Fitting a helical minibinder to a phage tail assembly protein

How can a small protein cover a surface that is oily in one place and charged right beside it? This site, on a phage tail assembly protein from Gammaproteobacteria, set methionine, phenylalanine and valine among lysines and acidic residues. Burying nonpolar groups generally pays, but taking water away from a charge is costly unless a partner replaces it.

The target sequence: MTWKPEPLTLQWPVTTEAGETLTVLELRAFNVDEHRAALARAGDDEDARFEQLAVLATGHPLEVIEELKRPDYVTLSKRLSEYVNMPASFFSGKKPENLDDAPLLVPIKVMGRLVERLALEVPTMKATKVMVKMKTDHDRTDFISAHCTGIAPQEITRLSIPDWTQLQVRLSDFLNKPAAFFQSATSK

The starting binder, 67 residues long: SKVDVSKYSDEEIEKMMYEIAKEFIKEAKEEGMPNKEAYSELEDILTEKFGLENWYETLKNLFLELI

Here is the predicted structure of the unmutated complex.
């Protein structure tokens, strides 16, 4: 893991249950599987959802998160919202030269090999018809992601959220844009 | 169409980027466009207009200011 979110320096340090004073929160680049599990534990309450992500990202228990001074808690909330909502290029500070063969922000292991780039194939209409018949949004996105990347559905969810987000944005274009969209002067 | 950036000062380019971003983000909010899609579309628009190798930090700051 070469990239991870920038650490959050606390304006108001907190003390852990073990007596350690925290002045900085280190943040993990958690993946799609971990994100989904955290949200499943939290349910639908927005505060619970954020707090489960905070526990996941920082590795600190809820008790420590709850002891953060309010403005530091708000900063953490905004950082995690960015992490789960922005594509990889937002964090790397570089638009990929080829979105259909782009480097991963966070390399993943697939079948024992390190995958550092994501090569995409445009989906067929046949594959799209299979996707639309699936019952859940997760099943549909995992299927079409696997189809276009050649990485099994159970393994493509090992992508970090920013890499997953960039993939989903590209796949949305494949599913919804006409062919002329892909012939523009931009490097798409 | 691509702007010939050699004809303009950095300040003029930044103003053009800001006005384009402001108009786009206003429209994206009215349509309920998710931020991930809005960021990626603005990235494409500004890349096509100006190239972004020297302007990527400006893109990020404008987006964060306007959403």
């Amino acid at each position: 893991m070469t990239w991870k979110p920038e650490p959050l320096t606390l304006q108001w340090p907190v003390t852990t249950e073990a007596g350690e004073t925290l002045t900085v929160l280190e943040l993990r680049a958690f993946n799609v599987d971990e994100h989904r599990a955290a949200l499943a534990r939290a349910g639908d309450d927005e505060d619970a959802r954020f707090e489960q992500l905070a526990v996941l990202a920082t590795g600190h228990p809820l008790e420590v998160i709850e002891e953060l001074k309010r403005p530091d808690y708000v900063t953490l909330s905004k950082r995690l919202s960015e992490y789960v909502n922005m594509p990889a290029s937002f964090f790397s500070g570089k638009k990929p030269e080829n979105l259909d063969d782009a480097p991963l922000l966070v390399p993943i292991k697939v079948m024992g090999r390190l995958v550092e780039r994501l090569a995409l194939e445009v989906p067929t209409m046949k594959a799209t018809k299979v996707m639309v018949k699936m019952k859940t949004d997760h099943d549909r996105t995992d299927f079409i992601s696997a189809h276009c990347t050649g990485i099994a559905p159970q393994e493509i969810t090992r992508l970090s959220i920013p890499d997953w987000t960039q993939l989903q944005v590209r796949l949305s274009d494949f599913l919804n844009k006409p062919a002329a969209f892909f012939q523009s002067a931009t490097s798409k | 169409s691509k702007v010939d950036v050699s004809k303009y000062s950095d300040e003029e380019i930044e103003k053009m980027m800001y006005e384009i971003a402001k108009e786009f983000i206003k429209e994206a909010k009215e349509e309920g466009m998710p931020n991930k899609e809005a960021y990626s579309e603005l990235e494409d628009i500004l890349t096509e207009k100006f190239g972004l190798e020297n302007w990527y930090e400006t893109l990020k700051n404008l987006f964060l200011e306007l959403i």

Every verdict on binding here came from a computed assessment of a predicted structure, and nothing was measured.

At the start, the binder's second helix laid Lys36 against the target's Thr165 and Val169, and Tyr39 against its Met86, Pro87 and Phe90. Further along, Glu43 hydrogen-bonded to target Ser89, while Asp44 formed salt bridges with target Lys95 and Lys188. From the third helix, Tyr56 hydrogen-bonded to target Ser89 and lay along the target's loop from Gly93 to Lys95, Phe63 met target Met86, and Lys60 and Leu64 met target Phe90. Each candidate was made by changing the best binder so far, which we will call the incumbent.

With Lys60Met introduced, predicted affinity fell. The lysine had rested against target Phe90 and hydrogen-bonded to its backbone. Methionine cannot donate that bond, a plausible cost, although this candidate could not be placed reliably on the target.

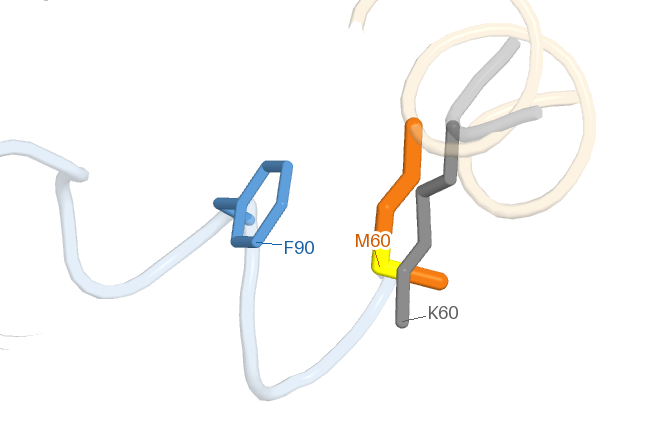
Lys60Met beside target Phe90, with the old side chain in gray, the new one in orange and the target's residues in blue. Throughout, dashed lines are the polar contacts of just the one model drawn; the text counts only contacts that most of the models share.

Once Tyr39Phe + Glu43Trp + Asp44Leu was in the sequence, modelled affinity was lower. These changes stripped polar groups from the second helix, including the carboxylates that had engaged target Ser89, Lys95 and Lys188. No trustworthy complex emerged, and the blame could not be divided.

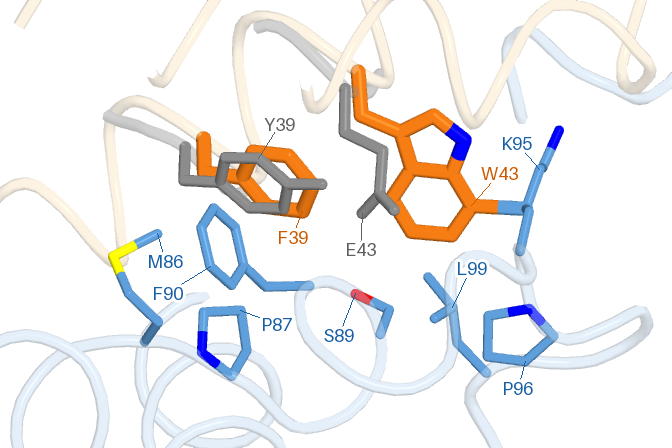
Tyr39Phe and Glu43Trp near target Met86, Pro87, Ser89, Phe90 and Lys95.

The predicted effect of Ser40Ala + Lys60Arg + Leu64Phe on binding was a reduction. Binder Ser40 had only grazed target Pro87 and Val169, while the other two positions flanked target Phe90. Larger groups may have crowded that ring, but the new arrangement was too uncertain to tell.

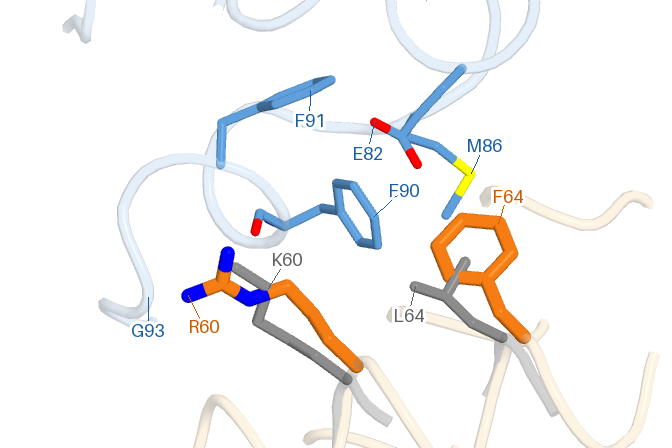
Leu64Phe and Lys60Arg near target Glu82, Met86 and Phe90.

With Lys36Arg + Glu37Gln + Leu62Ile introduced, computed affinity rose, and this became the incumbent. Arg36 stayed against target Thr165 and Val169. Glu37 had merely brushed target Ser172, whereas Gln37 hydrogen-bonded to target Asp173. Trading an acid for an amide beside a carboxylate made chemical sense, but neither Arg36 nor Ile62, which made no lasting contact, could be ruled out as a contributor. Meanwhile, binder Glu41 came close to the like charge of Asp173, and Tyr56 lost a hydrogen bond to target Ser89.

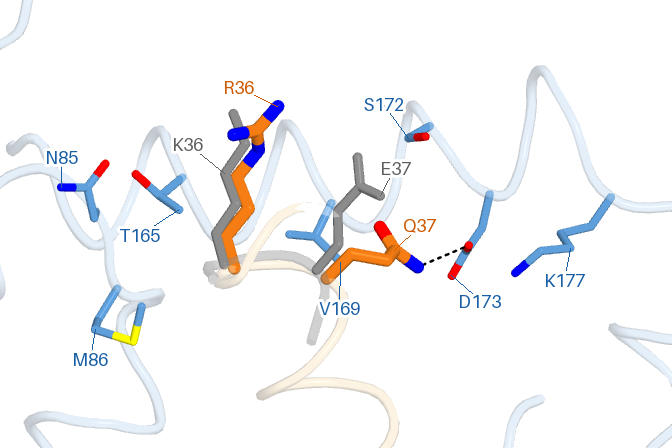
Lys36Arg and Glu37Gln near target Thr165, Val169, Ser172 and Asp173.

Once Arg36Gln + Gln37Glu + Tyr56Lys was in place, expected affinity was far lower. The candidate shortened the side chain by target Val169, returned an acid to the neighborhood of target Asp173, and removed the ring lying on target Gly93 and Lys94. Any of these could have mattered, and no dependable structure was available to distinguish them.

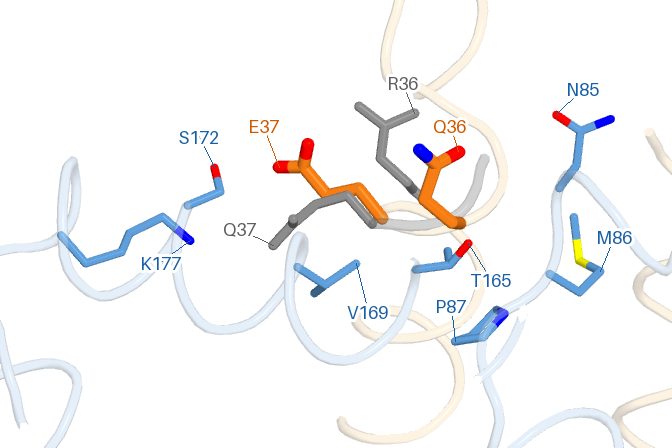
Arg36Gln and Gln37Glu near target Thr165, Val169 and Ser172.

Judged against the incumbent, Glu43Asp reduced predicted binding. Glutamate had hydrogen-bonded to target Ser89 and leaned on target Lys95, and aspartate scarcely reached either. Since the charge was the same and the chain one methylene shorter, reach appeared to matter here.

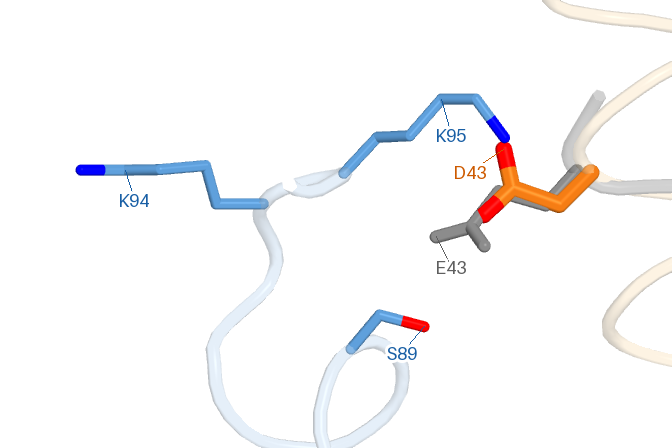
Glu43Asp near target Ser89, Lys94 and Lys95.

With Glu41Tyr + Glu43Val + Phe63His introduced, modelled affinity fell sharply. Glu41, despite its acidic neighbor, had made a salt bridge with target Lys177. That carboxylate went, as did the one serving target Ser89, and the ring facing target Met86 became more polar. Where the replacements sat remained unresolved.

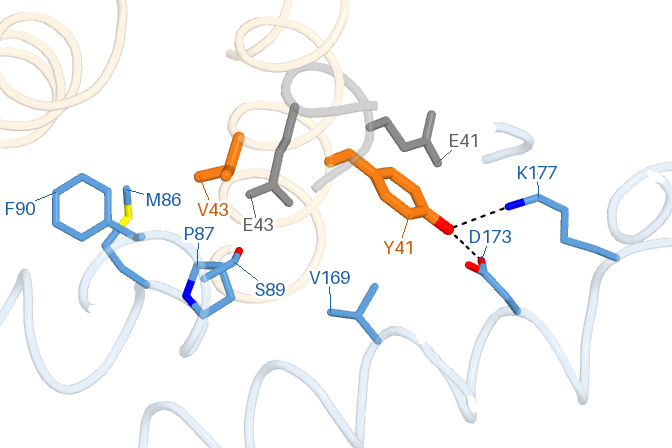
Glu43Val and Glu41Tyr near target Ser89, Asp173 and Lys177.

Once Glu31Lys + Leu46Met + Thr47Ser was in the sequence, predicted affinity was higher, and all three were carried forward. Positions 31 and 46, in the first and second helices, had no persistent target contact before or after, and Ser47 touched target Lys95 as threonine had. Binder Leu52 now joined it there, and Tyr56 regained its hydrogen bond to target Ser89. The binder may have settled differently against the loop, though no single change could be credited.

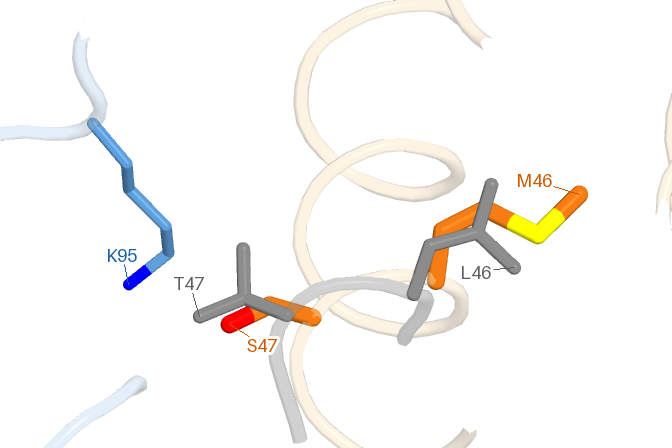
Thr47Ser and Leu46Met with target Lys95.

The computed effect of Lys22Glu on binding was roughly neutral, so the incumbent stayed. Neither side chain at this first-helix position engaged the target, which probably explained why reversing the charge mattered so little.

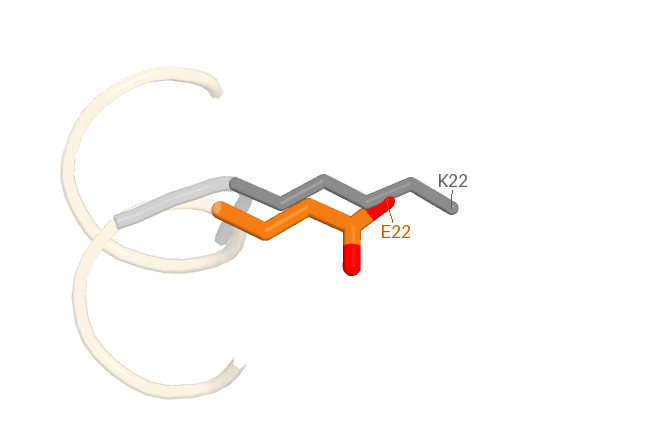
Lys22Glu, with no target residue near enough to draw.

With Arg36Thr + Ser40Tyr + Phe63Met introduced, predicted affinity fell steeply. Yet Thr36 hydrogen-bonded to the backbone of target Asn85, Tyr40 lay against target Val169 and Arg170 and bonded to Asp173, and Met63 still met target Met86. In exchange, position 36 lost Val169, Gln37 lost its bond to Asp173, and Glu41 no longer sat by Asp173 or paired with target Lys177. The new contacts apparently did not make up for the old.

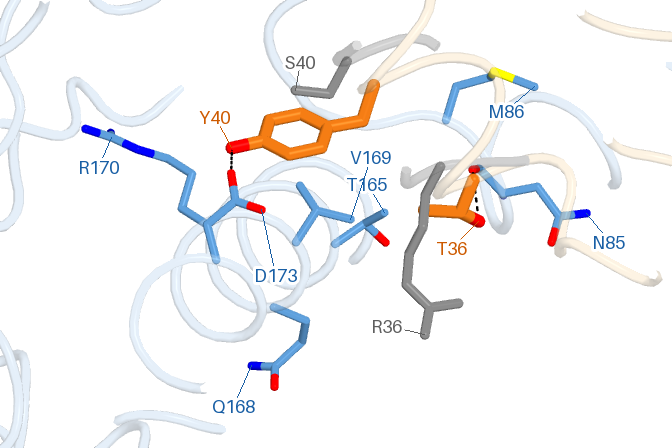
Arg36Thr and Ser40Tyr near target Asn85, Thr165, Val169, Arg170 and Asp173.

Once Leu52Arg was in the binder's loop, expected affinity was lower. Leucine had rested against target Lys95. Arginine hydrogen-bonded to that residue's backbone instead, as did binder Tyr56, which gave up its bonds to target Ser89, and Ser47 lost touch with Lys95. A nonpolar neighbor may suit the lysine's hydrocarbon stem better than another cation does.

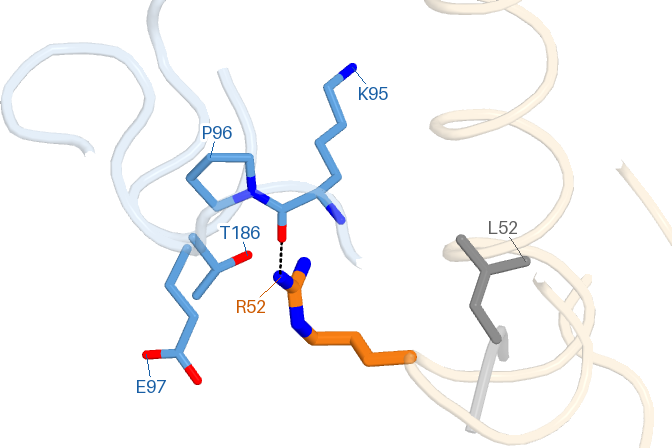
Leu52Arg near target Lys95, Pro96, Glu97 and Thr186.

The effect of Arg36Asn on modelled binding was a large reduction. Asparagine still touched target Thr165 and Val169, so the contacts alone did not explain it. Arginine's length or its positive charge may have been what counted.

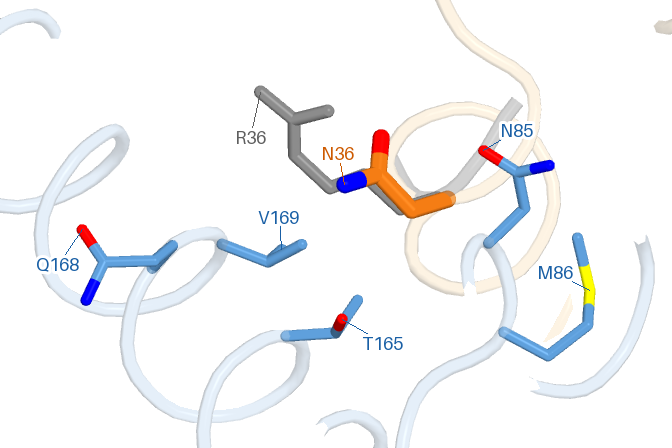
Arg36Asn near target Asn85, Thr165 and Val169.

With Phe63Ile introduced, computed affinity dropped a long way. The phenyl ring had lain against target Met86, while isoleucine lost that contact and only skimmed target Phe90. Being hydrophobic was seemingly not enough, and a flat ring offers both more reach and a favorable partner for methionine's sulfur.

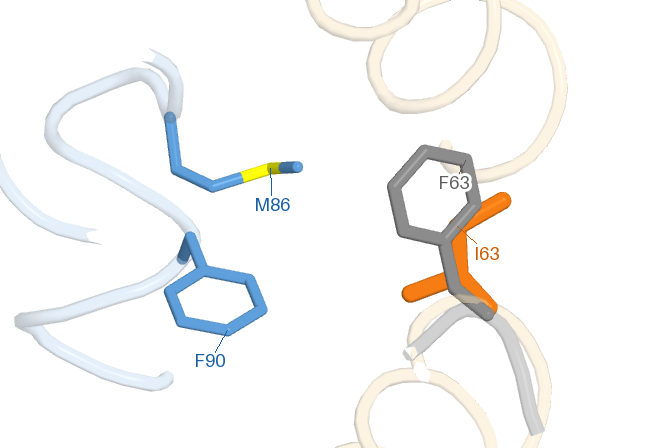
Phe63Ile near target Met86 and Phe90.

Once Arg36Gln + Gln37Glu + Tyr56Lys was put into the newer incumbent, predicted affinity was again far lower, with no credible placement on the target. This time the discarded tyrosine had also been hydrogen-bonded to the side chain and backbone of target Ser89. Its contribution remained tangled with those of positions 36 and 37.

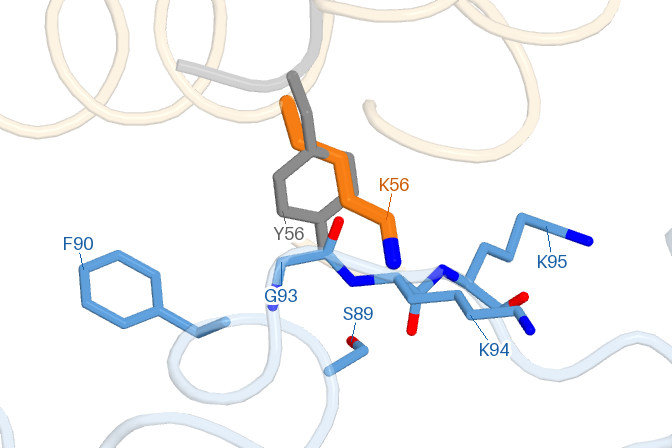
Tyr56Lys, laid onto the earlier design's pose, near target Ser89, Gly93, Lys94 and Lys95.

Against the incumbent, Gln37Lys + Glu43Asp + Leu64Arg greatly reduced predicted binding. Lys37 formed a salt bridge with target Asp173, and Arg64 formed one with target Glu82 while staying on Phe90. However, Lys37 also approached the positive target Lys177, Asp43 lacked the bond to target Ser89, and binder Lys60 lost its bond to the Phe90 backbone. The shorter acid had already hurt on its own, so it probably explained part of the loss.

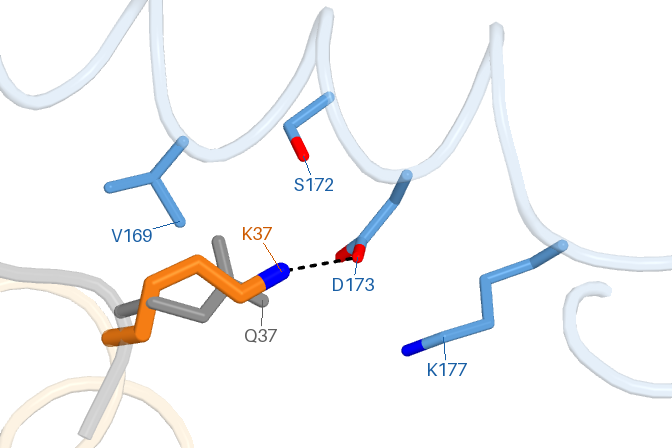
Gln37Lys near target Val169, Ser172, Asp173 and Lys177.

With Pro34Thr + Gln37Lys + Tyr56Lys introduced, modelled affinity fell heavily, and the binder sat differently on the target. Loop position 34 remained out of steady contact. Neither new lysine found a lasting partner, so the links from these positions to target Asp173, Ser89, Gly93 and Lys94 were gone.

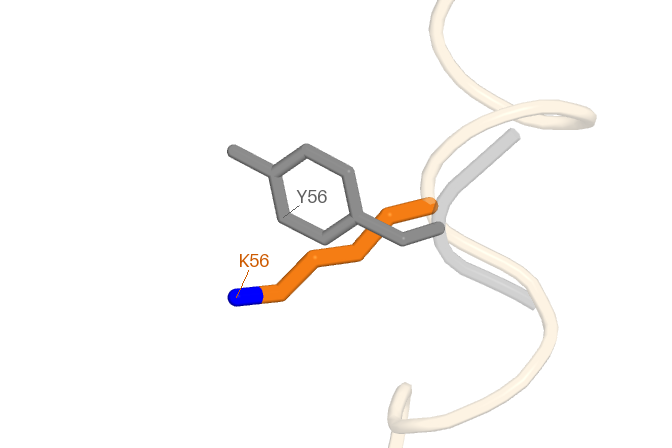
Tyr56Lys, with the old binder laid onto the new pose and no target residue near enough to draw.

Once Leu59Met was in the third helix, predicted affinity was higher, and this candidate became the incumbent. Neither residue made steady contact with the target, but nearby Tyr56 shifted its packing from target Ser89 to Lys95. The benefit may have been indirect, with flexible methionine adjusting the binder's internal fit.

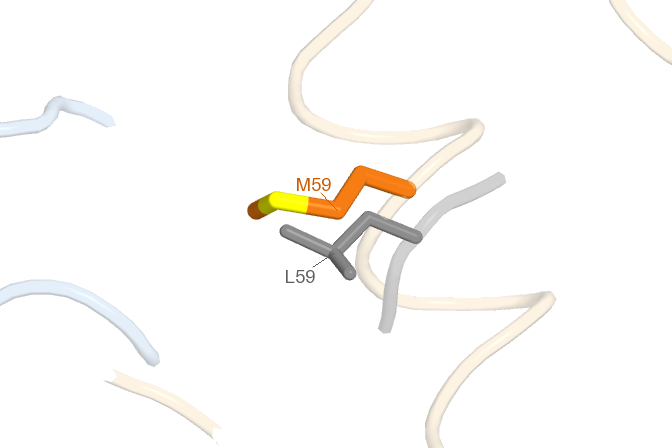
Leu59Met, with no target residue close enough to show.

The predicted effect of Tyr56Lys alone was a large reduction in binding. Tyrosine had hydrogen-bonded to the backbone of target Ser89 and spanned Gly93, Lys94 and Lys95. Lysine kept only Gly93, and binder Ser47 also lost Lys95. A cation was presumably a poor substitute for a broad ring beside the target's lysines, which could account for much of the damage in the earlier combinations carrying it.

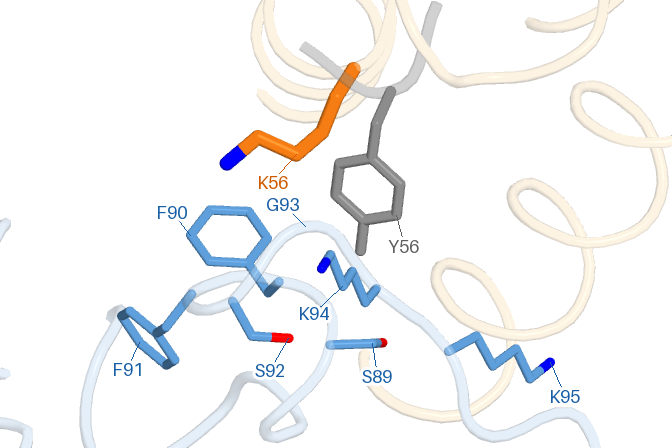
Tyr56Lys near target Ser89, Gly93, Lys94 and Lys95.

The best design overall carried Glu31Lys + Lys36Arg + Glu37Gln + Leu46Met + Thr47Ser + Leu59Met + Leu62Ile. It was predicted to bind far better than the start, through a confidently modelled interface.

Its sequence: SKVDVSKYSDEEIEKMMYEIAKEFIKEAKEKGMPNRQAYSELEDIMSEKFGLENWYETMKNIFLELI

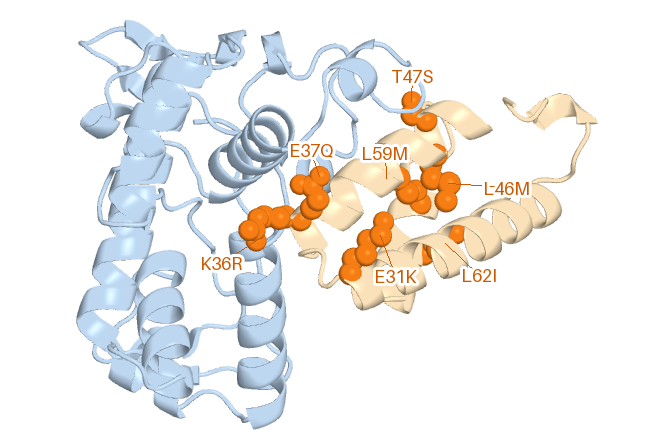
The whole final complex, with the target in pale blue, the binder in pale orange and side chains that differ from the start as orange spheres.

So what did this target want? Most clearly, the predictions favored a long arginine at binder position 36 over target Thr165 and Val169, a tyrosine at 56 along the target's lysine-bearing loop, and a phenylalanine at 63 against target Met86. They also preferred glutamate's reach at 43 toward target Ser89, nonpolar leucine at 52 beside target Lys95, and a lysine at 60 to bond with the backbone of target Phe90. Gln37 facing target Asp173, Asp44 paired with target Lys95, and Tyr39 and Leu64 around target Phe90 belonged to the favored interface too, though none was tested alone.

The predictions went against shortening the side chains at 36 and 43, giving up the rings at 56 and 63, and adding positive charge beside the target's Lys94 and Lys95. They rewarded candidates that preserved the chemistry of those anchors and adjusted their surroundings, even at positions, such as 59, that made no steady contact with the target.